Student: The target is an HTH cro/C1-type domain-containing protein from Eubacteriales, and the binder is a 73-residue minibinder.
Target sequence: MMNLNEALRMLRHRAGLTQKQLADMLELDRSSYTYYETGKSTPTVPAFKRISDLYGVSMDTMMGESQESLVRAMDASHRMKVLEEGGPRVRRILLQAHGLEREEMRELVCAVRNLWESR
Starting binder: SRSRGNYSPAQLRDLEELMVKVASVYLVGLSPGRFEENLELLREAFLEQFPGQPAAFDRIEARLRAKHAAAQQ

The predicted pose of the binder on its target:
Amino acid sequence: MMNLNEALRMLRHRAGLTQKQLADMLELDRSSYTYYETGKSTPTVPAFKRISDLYGVSMDTMMGESQESLVRAMDASHRMKVLEEGGPRVRRILLQAHGLEREEMRELVCAVRNLWESR
Amino acid sequence: SRSRGNYSPAQLRDLEELMVKVASVYLVGLSPGRFEENLELLREAFLEQFPGQPAAFDRIEARLRAKHAAAQQ
Repeated sequence: MMNLNEALRMLRHRAGLTQKQLADMLELDRSSYTYYETGKSTPTVPAFKRISDLYGVSMDTMMGESQESLVRAMDASHRMKVLEEGGPRVRRILLQAHGLEREEMRELVCAVRNLWESR
Repeated sequence: SRSRGNYSPAQLRDLEELMVKVASVYLVGLSPGRFEENLELLREAFLEQFPGQPAAFDRIEARLRAKHAAAQQ
């Protein structure tokens, strides 16, 4: 039987990430993230969704208390494979891959246009 | 004449390649729901910059969807 805090620890260890990296992604201090992994606090729904997106494992699977189901989901997850094998740069990119807001997307396209026009 | 709508096929291919390369960094790793939301925002932003190029965006979209689908496997 596996609790959410243990699932979070397994996922992070498998992905080769530090607690600081998770805390930074969630805009938390490190101790606040550590409390998720010790079970002293539960992630908010938005934090939990970002963690689910990072690892490519459904929130239901992480909450499901089955270590076997979690291991199968981790083995099937392309996000986990990329985190495991991709190296520090790829891990940094995926930790930042929370999507863009409308204005950030506009800035992205403007930057691409500028690069394209300079070539 | 409008300089915005008068691009050579080679220029458009270069634009599409750059768009896919850069946008993939931010979109390919998203959950399906977040991907669809961000893809719509990307379309909106692209057409603000390139209003005469909806077909170019359709090609960009197809490539991003293929990359996202491969990442979900």
How does this starting design sit?

Tutor: Two binder helices lie against the target. Helix 1 sets Leu15, Leu18, Met19 and Val22 along the target's Trp116, Leu115, Val112 and Leu108. Further along, Tyr26 packs on the target's Leu100 and Leu108, and Leu30 on its His98 and Gly99. In helix 2, Leu41, Leu42 and Ala45 surround the target's Met105, while Glu44 and Glu48 form salt bridges with its Arg102 and Arg106. Phe50, in a loop, packs on the target's Arg113 and Trp116. Structures and outcomes here, whether gains, losses or no change, are all computed, not measured, and whether any design really binds is unknown. Mutations are kept only when they improve on the parent sequence.

Student: The first step is Gln11Thr/Leu15Ile/Gly29Asp. What do the old residues do?

Tutor: Gln11 makes a backbone hydrogen bond to the target's Trp116, Leu15 packs on that same tryptophan, and Gly29 makes a backbone hydrogen bond to the target's Arg79. With the three changes together, predicted affinity falls, so the parent sequence stays. Thr11 and Ile15 both pack on the target's Trp116, but Asp29 has no lasting contact. Losing both backbone hydrogen bonds may be the cost, though the three mutations can't be separated.

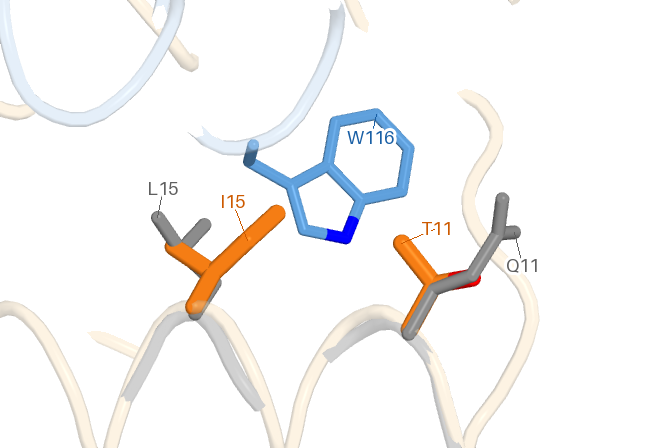
Leu15Ile and Gln11Thr beside the target's Trp116, with old side chains gray, new ones orange and the target's residue blue. Here and below, any dashes link polar atoms that lie close in one sampled model; the text goes by what most predictions agree on, which may be fewer bonds.

Student: Next comes Met19Arg/Arg34Lys. Met19 packs on the target's Val112, and the side chain of Arg34 hydrogen-bonds to the backbone of the target's His98. What happens?

Tutor: The pair is predicted to be strongly damaging. The model finds no placement it can trust, so there are no new contacts to read. One likely factor is a charged side chain at 19, where a greasy one had met valine, but Arg34Lys may contribute.

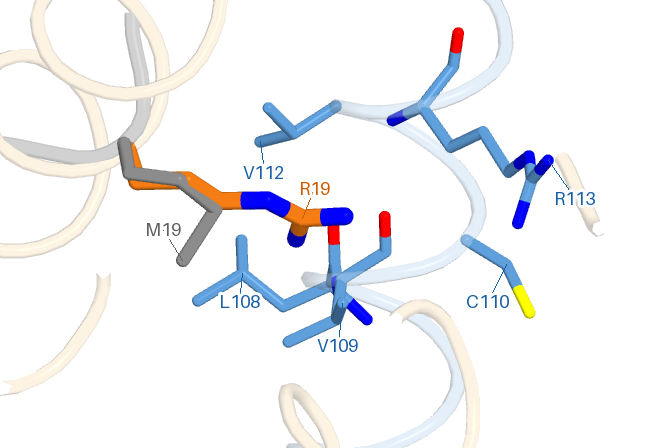
Met19Arg, with the target's Leu108, Val109, Cys110, Val112 and Arg113.

Student: And Met19Asp/Glu44Ala, with Glu44 starting out in a salt bridge with the target's Arg102?

Tutor: The modelled interface deteriorates badly, again without a dependable pose. Position 19 once more swaps a greasy side chain for a charged one, this time negative, and alanine cannot form the salt bridge at 44. Either could matter; the step doesn't say which.

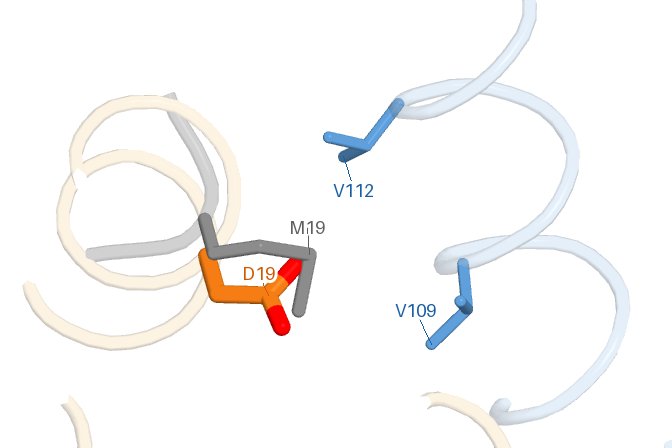
Met19Asp, with the target's Val109 and Val112.

Student: Then Pro9Ala/Arg34His. Does Pro9 touch the target?

Tutor: Not in any lasting way; Arg34 has its hydrogen bond to the backbone of the target's His98. This combination is predicted to be advantageous, and both mutations join the parent sequence. The pose shifts. Ala9 still makes no lasting contact, while the side chain of His34 hydrogen-bonds to the backbone of the target's Ala97 and packs on Ala97 and His98. That added packing may help, but neither mutation was tested alone.

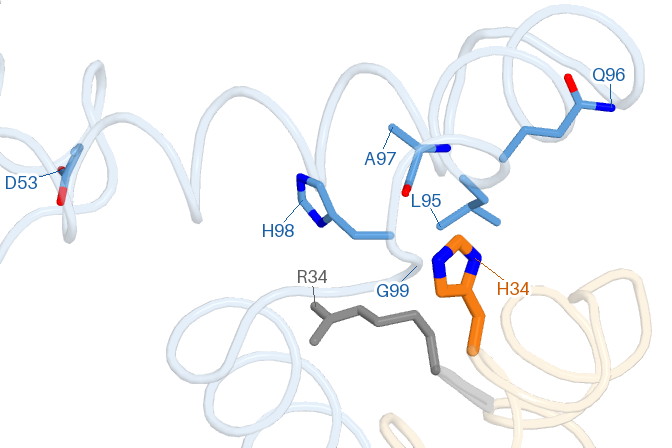
Arg34His, with the target's Asp53, Leu95, Gln96, Ala97, His98 and Gly99.

Student: From there, Met19Gln/His34Asp/Phe46Met. I see Met19 on the target's Val112, His34 on Ala97 and His98, and Phe46 only grazing Val109.

Tutor: Predicted affinity is lower than the parent's, so all three are dropped. Gln19 still packs on the target's Val112 and Met46 now packs properly on Val109, but Asp34 hardly meets His98. The smaller, acidic side chain at 34 may give up too much there, although the pose also shifts.

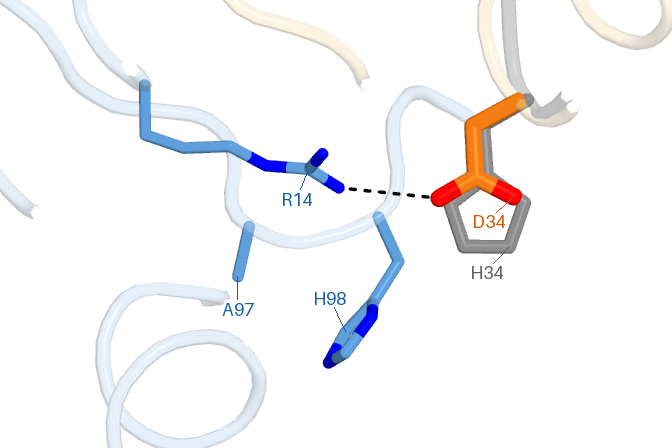
His34Asp, with the target's Arg14, Ala97 and His98.

Student: What about Met19Gln/Leu41Phe/Ala45Gly? Here Leu41 packs on the target's Arg102 and Met105, and Ala45 on Met105, Arg106 and Val109.

Tutor: The modelled interface deteriorates. Phe41 keeps its contacts and adds the target's Glu101, and Gln19 stays on Val112. Gly45, however, loses Met105 and only brushes Arg106 and Val109. Glycine has no side chain to pack with, which may explain part of the loss.

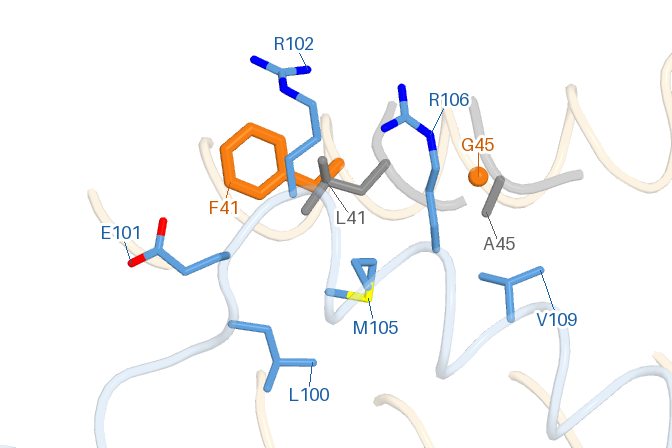
Leu41Phe and Ala45Gly, with the target's Leu100, Glu101, Arg102, Met105, Arg106 and Val109.

Student: The next step is Ser3Arg/Ser31Asp/His34Arg. Neither serine has a lasting contact, and His34 still sits on the target's Ala97 and His98.

Tutor: Predicted affinity rises by a large margin, and all three mutations enter the parent sequence, which returns position 34 to arginine. Yet the new residues themselves explain little: Arg3 and Asp31 make no steady contact, and Arg34 only skims the target's Leu100 and Glu101. What changes is the pose. Val22 and Val25 now pack on the target's Val82, and Val25 also on Arg79. That extra greasy contact may be the source of the gain, but no single mutation can be credited.

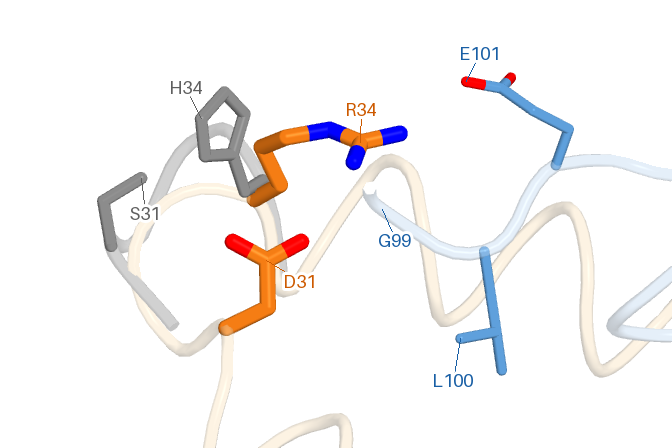
His34Arg and Ser31Asp, with the target's Gly99, Leu100 and Glu101.

Student: Now a single mutation, Tyr26Arg. Tyr26 packs on the target's Gly99 and Leu100, and its side chain hydrogen-bonds to the backbone of Leu100.

Tutor: It is predicted to be advantageous, and Arg26 is carried forward. Its side chain hydrogen-bonds to the backbone of the target's Leu94, Gln96 and His98 and packs on Leu94 and Leu100. Those added polar contacts probably outweigh the drawback of sitting near the target's Arg50, which has the same charge.

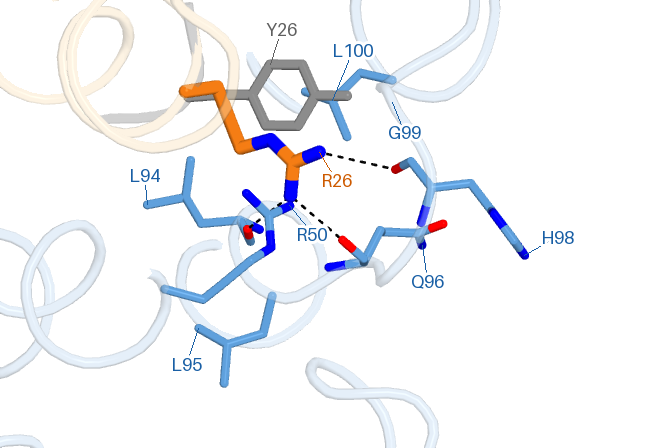
Tyr26Arg, with the target's Arg50, Leu94, Leu95, Gln96, His98, Gly99 and Leu100.

Student: Leu27Trp/Glu44Gln/Phe50Gln follows. What is at stake?

Tutor: Leu27 barely reaches the target's Met105, Glu44 holds the salt bridge with Arg102, and Phe50 packs on Arg113 and Trp116. Together the replacements send predicted affinity down steeply, and no reliable pose emerges. Glutamine is uncharged, so it cannot keep the salt bridge, and at 50 it removes an aromatic ring. Either loss, or the bulky Trp27, could be involved.

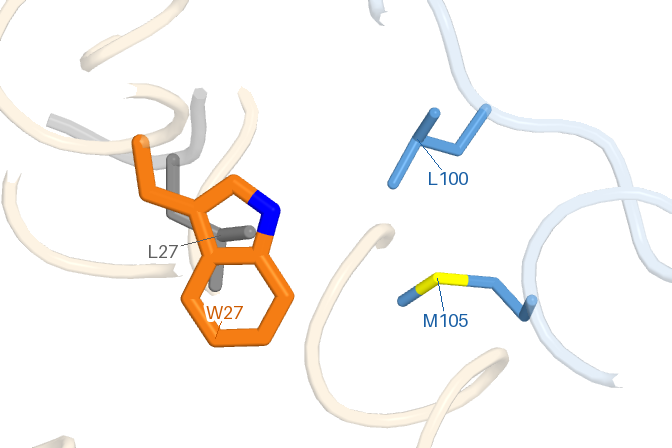
Leu27Trp, with the target's Leu100 and Met105.

Student: Leu30Pro is alone in its step. In the current parent sequence, Leu30 makes a backbone hydrogen bond to the target's Arg50 and packs on Arg50, Asp53 and Leu54.

Tutor: This one is predicted to be severely damaging. Pro30 has no lasting contact, and the loss spreads: Leu18 comes off the target's Val112 and Leu115, and Met19 off Val109. Proline is poorly suited to a helix, so it may disturb how helix 1 lies.

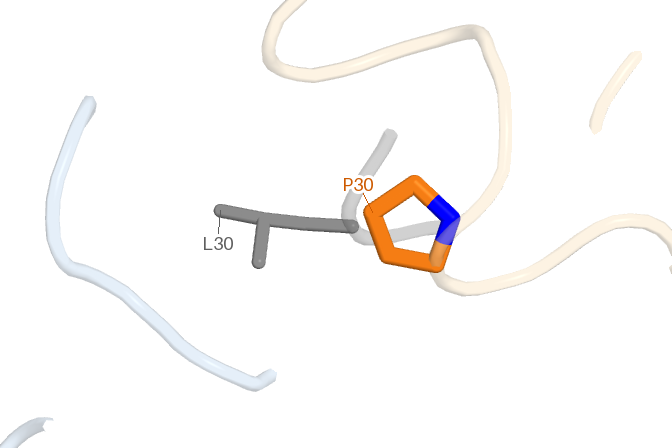
Leu30Pro, where no target residue is close enough to be drawn.

Student: Asp14Glu/Arg26Tyr/Asn38Gln puts tyrosine back at 26. Asp14 just touches the target's Trp116, and Asn38 packs on Met105.

Tutor: The modelled interface is much worse. Several contacts look good: Glu14 packs on the target's Trp116, Gln38 reaches Gly99, Leu100 and Met105 and hydrogen-bonds to the backbone of Leu100, and Tyr26 packs on Leu95, Leu100 and Leu108. But Arg26's hydrogen bonds to the target's backbone are gone, and after a shift in pose Leu18 and Met19 lose packing. Losing those polar contacts is a plausible cause, not an isolated one.

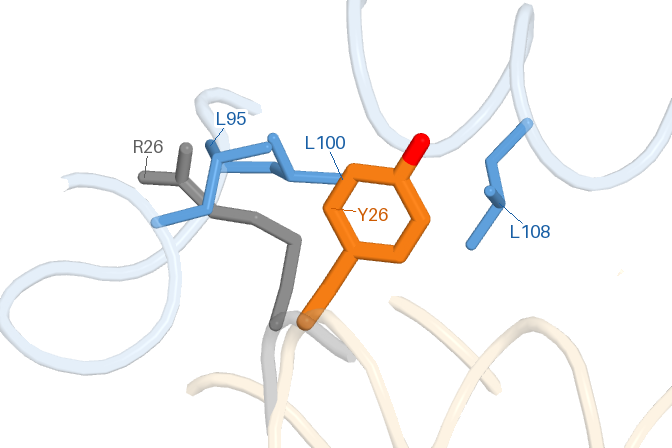
Arg26Tyr, with the target's Leu95, Leu100 and Leu108.

Student: Tyrosine returns again in Gln11Asp/Arg26Tyr. Does Gln11 still have its backbone hydrogen bond to the target's Trp116?

Tutor: It does, and Asp11 keeps it while adding a salt bridge with the target's Arg119. Even so, predicted affinity drops far below the parent's. Tyr26 packs on the target's Leu94, Leu95, Leu100 and Leu108 but again lacks arginine's hydrogen bonds, and Leu30 leaves Asp53 and Leu54. The shared Arg26Tyr is a reasonable suspect, since its reverse helps when tested alone.

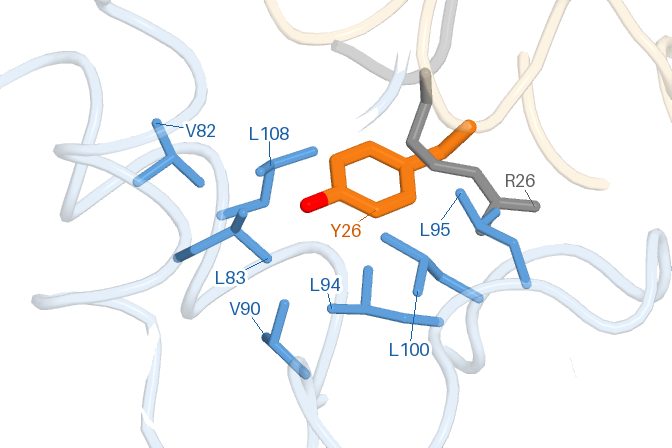
Arg26Tyr, with the target's Val82, Leu83, Val90, Leu94, Leu95, Leu100 and Leu108.

Student: Then Met19Ile/Phe50Asp. Met19 packs on the target's Val109 and Val112, and Phe50 on Arg113 and Trp116.

Tutor: A large predicted loss results. Asp50 does gain a salt bridge with the target's Arg113, but it gives up the packing on Trp116, while Ile19 only grazes Val112. One salt bridge probably doesn't repay the lost greasy and aromatic contact, whichever position matters more.

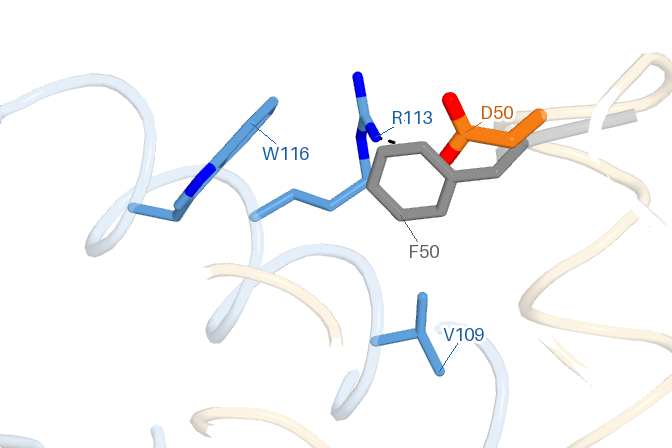
Phe50Asp, with the target's Val109, Arg113 and Trp116.

Student: Leu15Asn is another lone mutation, at the residue that packs on the target's Trp116.

Tutor: It is predicted to be highly damaging, and the model gives no pose to rely on. Asparagine is polar and offers less greasy surface to tryptophan, which likely accounts for the result.

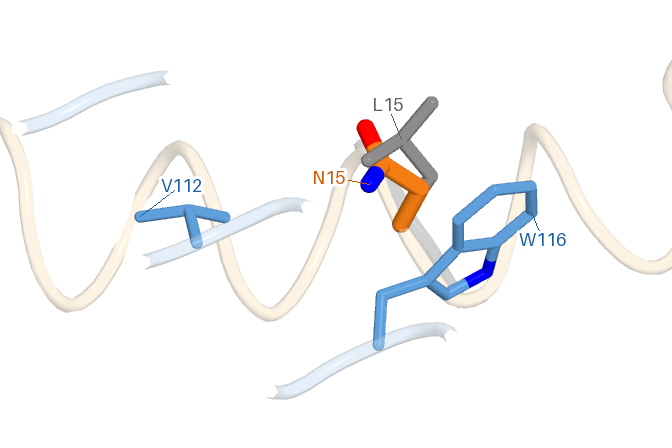
Leu15Asn, with the target's Val112 and Trp116.

Student: How about Leu18Tyr/Lys21Trp/Val28Glu? Leu18 packs on the target's Val112, Leu115 and Trp116; Lys21 barely meets Val82, and Val28 barely meets Arg79.

Tutor: The modelled interface deteriorates greatly. Tyr18 packs on the target's His78, Val82, Val112 and Arg119, and Trp21 on Arg79 and Val82, but Glu28 makes no lasting contact. Leu18's packing on Leu115 and Trp116 is lost, as is Leu30's on Asp53 and Leu54. The larger aromatic side chains may crowd out better packing, though the contacts don't settle it.

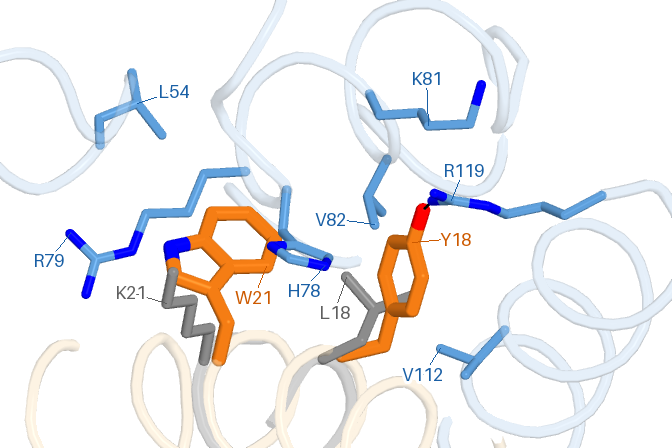
Leu18Tyr and Lys21Trp, with the target's Leu54, His78, Arg79, Lys81, Val82, Val112 and Arg119.

Student: And Leu15Met/Leu30Gln/Gln49Phe? Gln49 packs on the target's Val109 and hydrogen-bonds to Arg113 through both backbone and side chain.

Tutor: Predicted affinity falls, and the parent sequence is unchanged. Met15 still packs on the target's Trp116, and Phe49 packs on Arg106, Val109, Cys110 and Arg113 but loses the hydrogen bonds. Gln30 hydrogen-bonds to the backbone of Leu54 and packs there, without Leu30's contacts to Arg50 and Asp53. Those losses may outweigh the new packing.

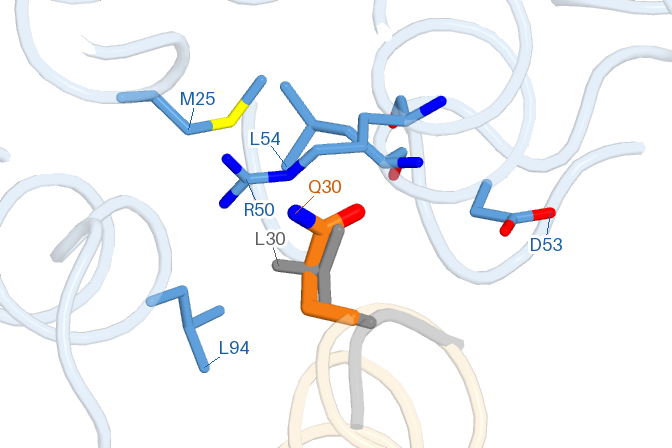
Leu30Gln, with the target's Met25, Arg50, Asp53, Leu54 and Leu94.

Student: That was the last step. Which sequence is the overall best?

Tutor: The one reached with Tyr26Arg. Compared with the start it carries Ser3Arg, Pro9Ala, Tyr26Arg and Ser31Asp, with Arg34 back to its original identity. Its predicted affinity is far higher than the starting design's, and in its final model Asp31 forms a salt bridge with the target's Arg50.
Final binder: SRRRGNYSAAQLRDLEELMVKVASVRLVGLDPGRFEENLELLREAFLEQFPGQPAAFDRIEARLRAKHAAAQQ

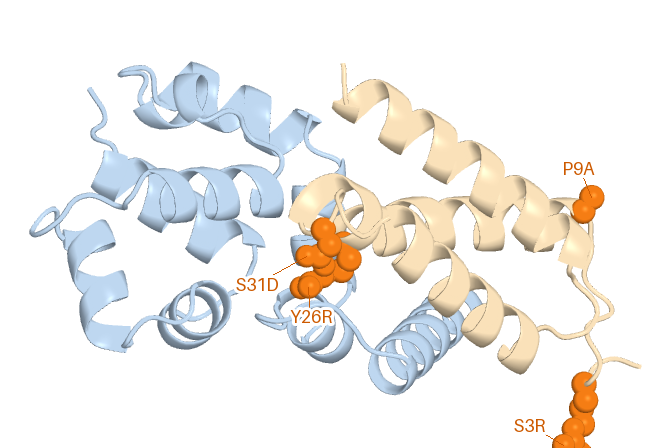
The whole final complex, with the target pale blue, the binder pale orange and the side chains that differ from the start shown as orange spheres.

Student: So what does this target want from a binder?

Tutor: The predictions favor a greasy stripe on helix 1, with Leu15, Leu18, Met19, Val22 and Val25 against the target's Trp116, Leu115, Val112, Val109, Leu108 and Val82. Leucine at 15 has the firmest support, because asparagine fails there alone; isoleucine and methionine appear only in losing combinations. At 19, avoid charge; glutamine and isoleucine also sit in losing sets, so methionine is the safer choice.

At 26, arginine is favored over tyrosine for its reach to the target's backbone around Leu94 to His98. At 30, keep leucine and avoid proline; glutamine is less certain. On helix 2, small Ala45 and greasy Leu41 and Leu42 suit the target's Met105, and acids at 44 and 48 suit its Arg102 and Arg106, though Leu42 and Glu48 are never varied and Glu44 never alone. At 50, an aromatic side chain looks better than glutamine or aspartate, again only from combinations.

Position 34 stays open: histidine and arginine each appear in a winning set, while lysine and aspartate appear in losing ones. And a new contact is no guarantee: several losing variants gain salt bridges or packing while giving up contacts elsewhere.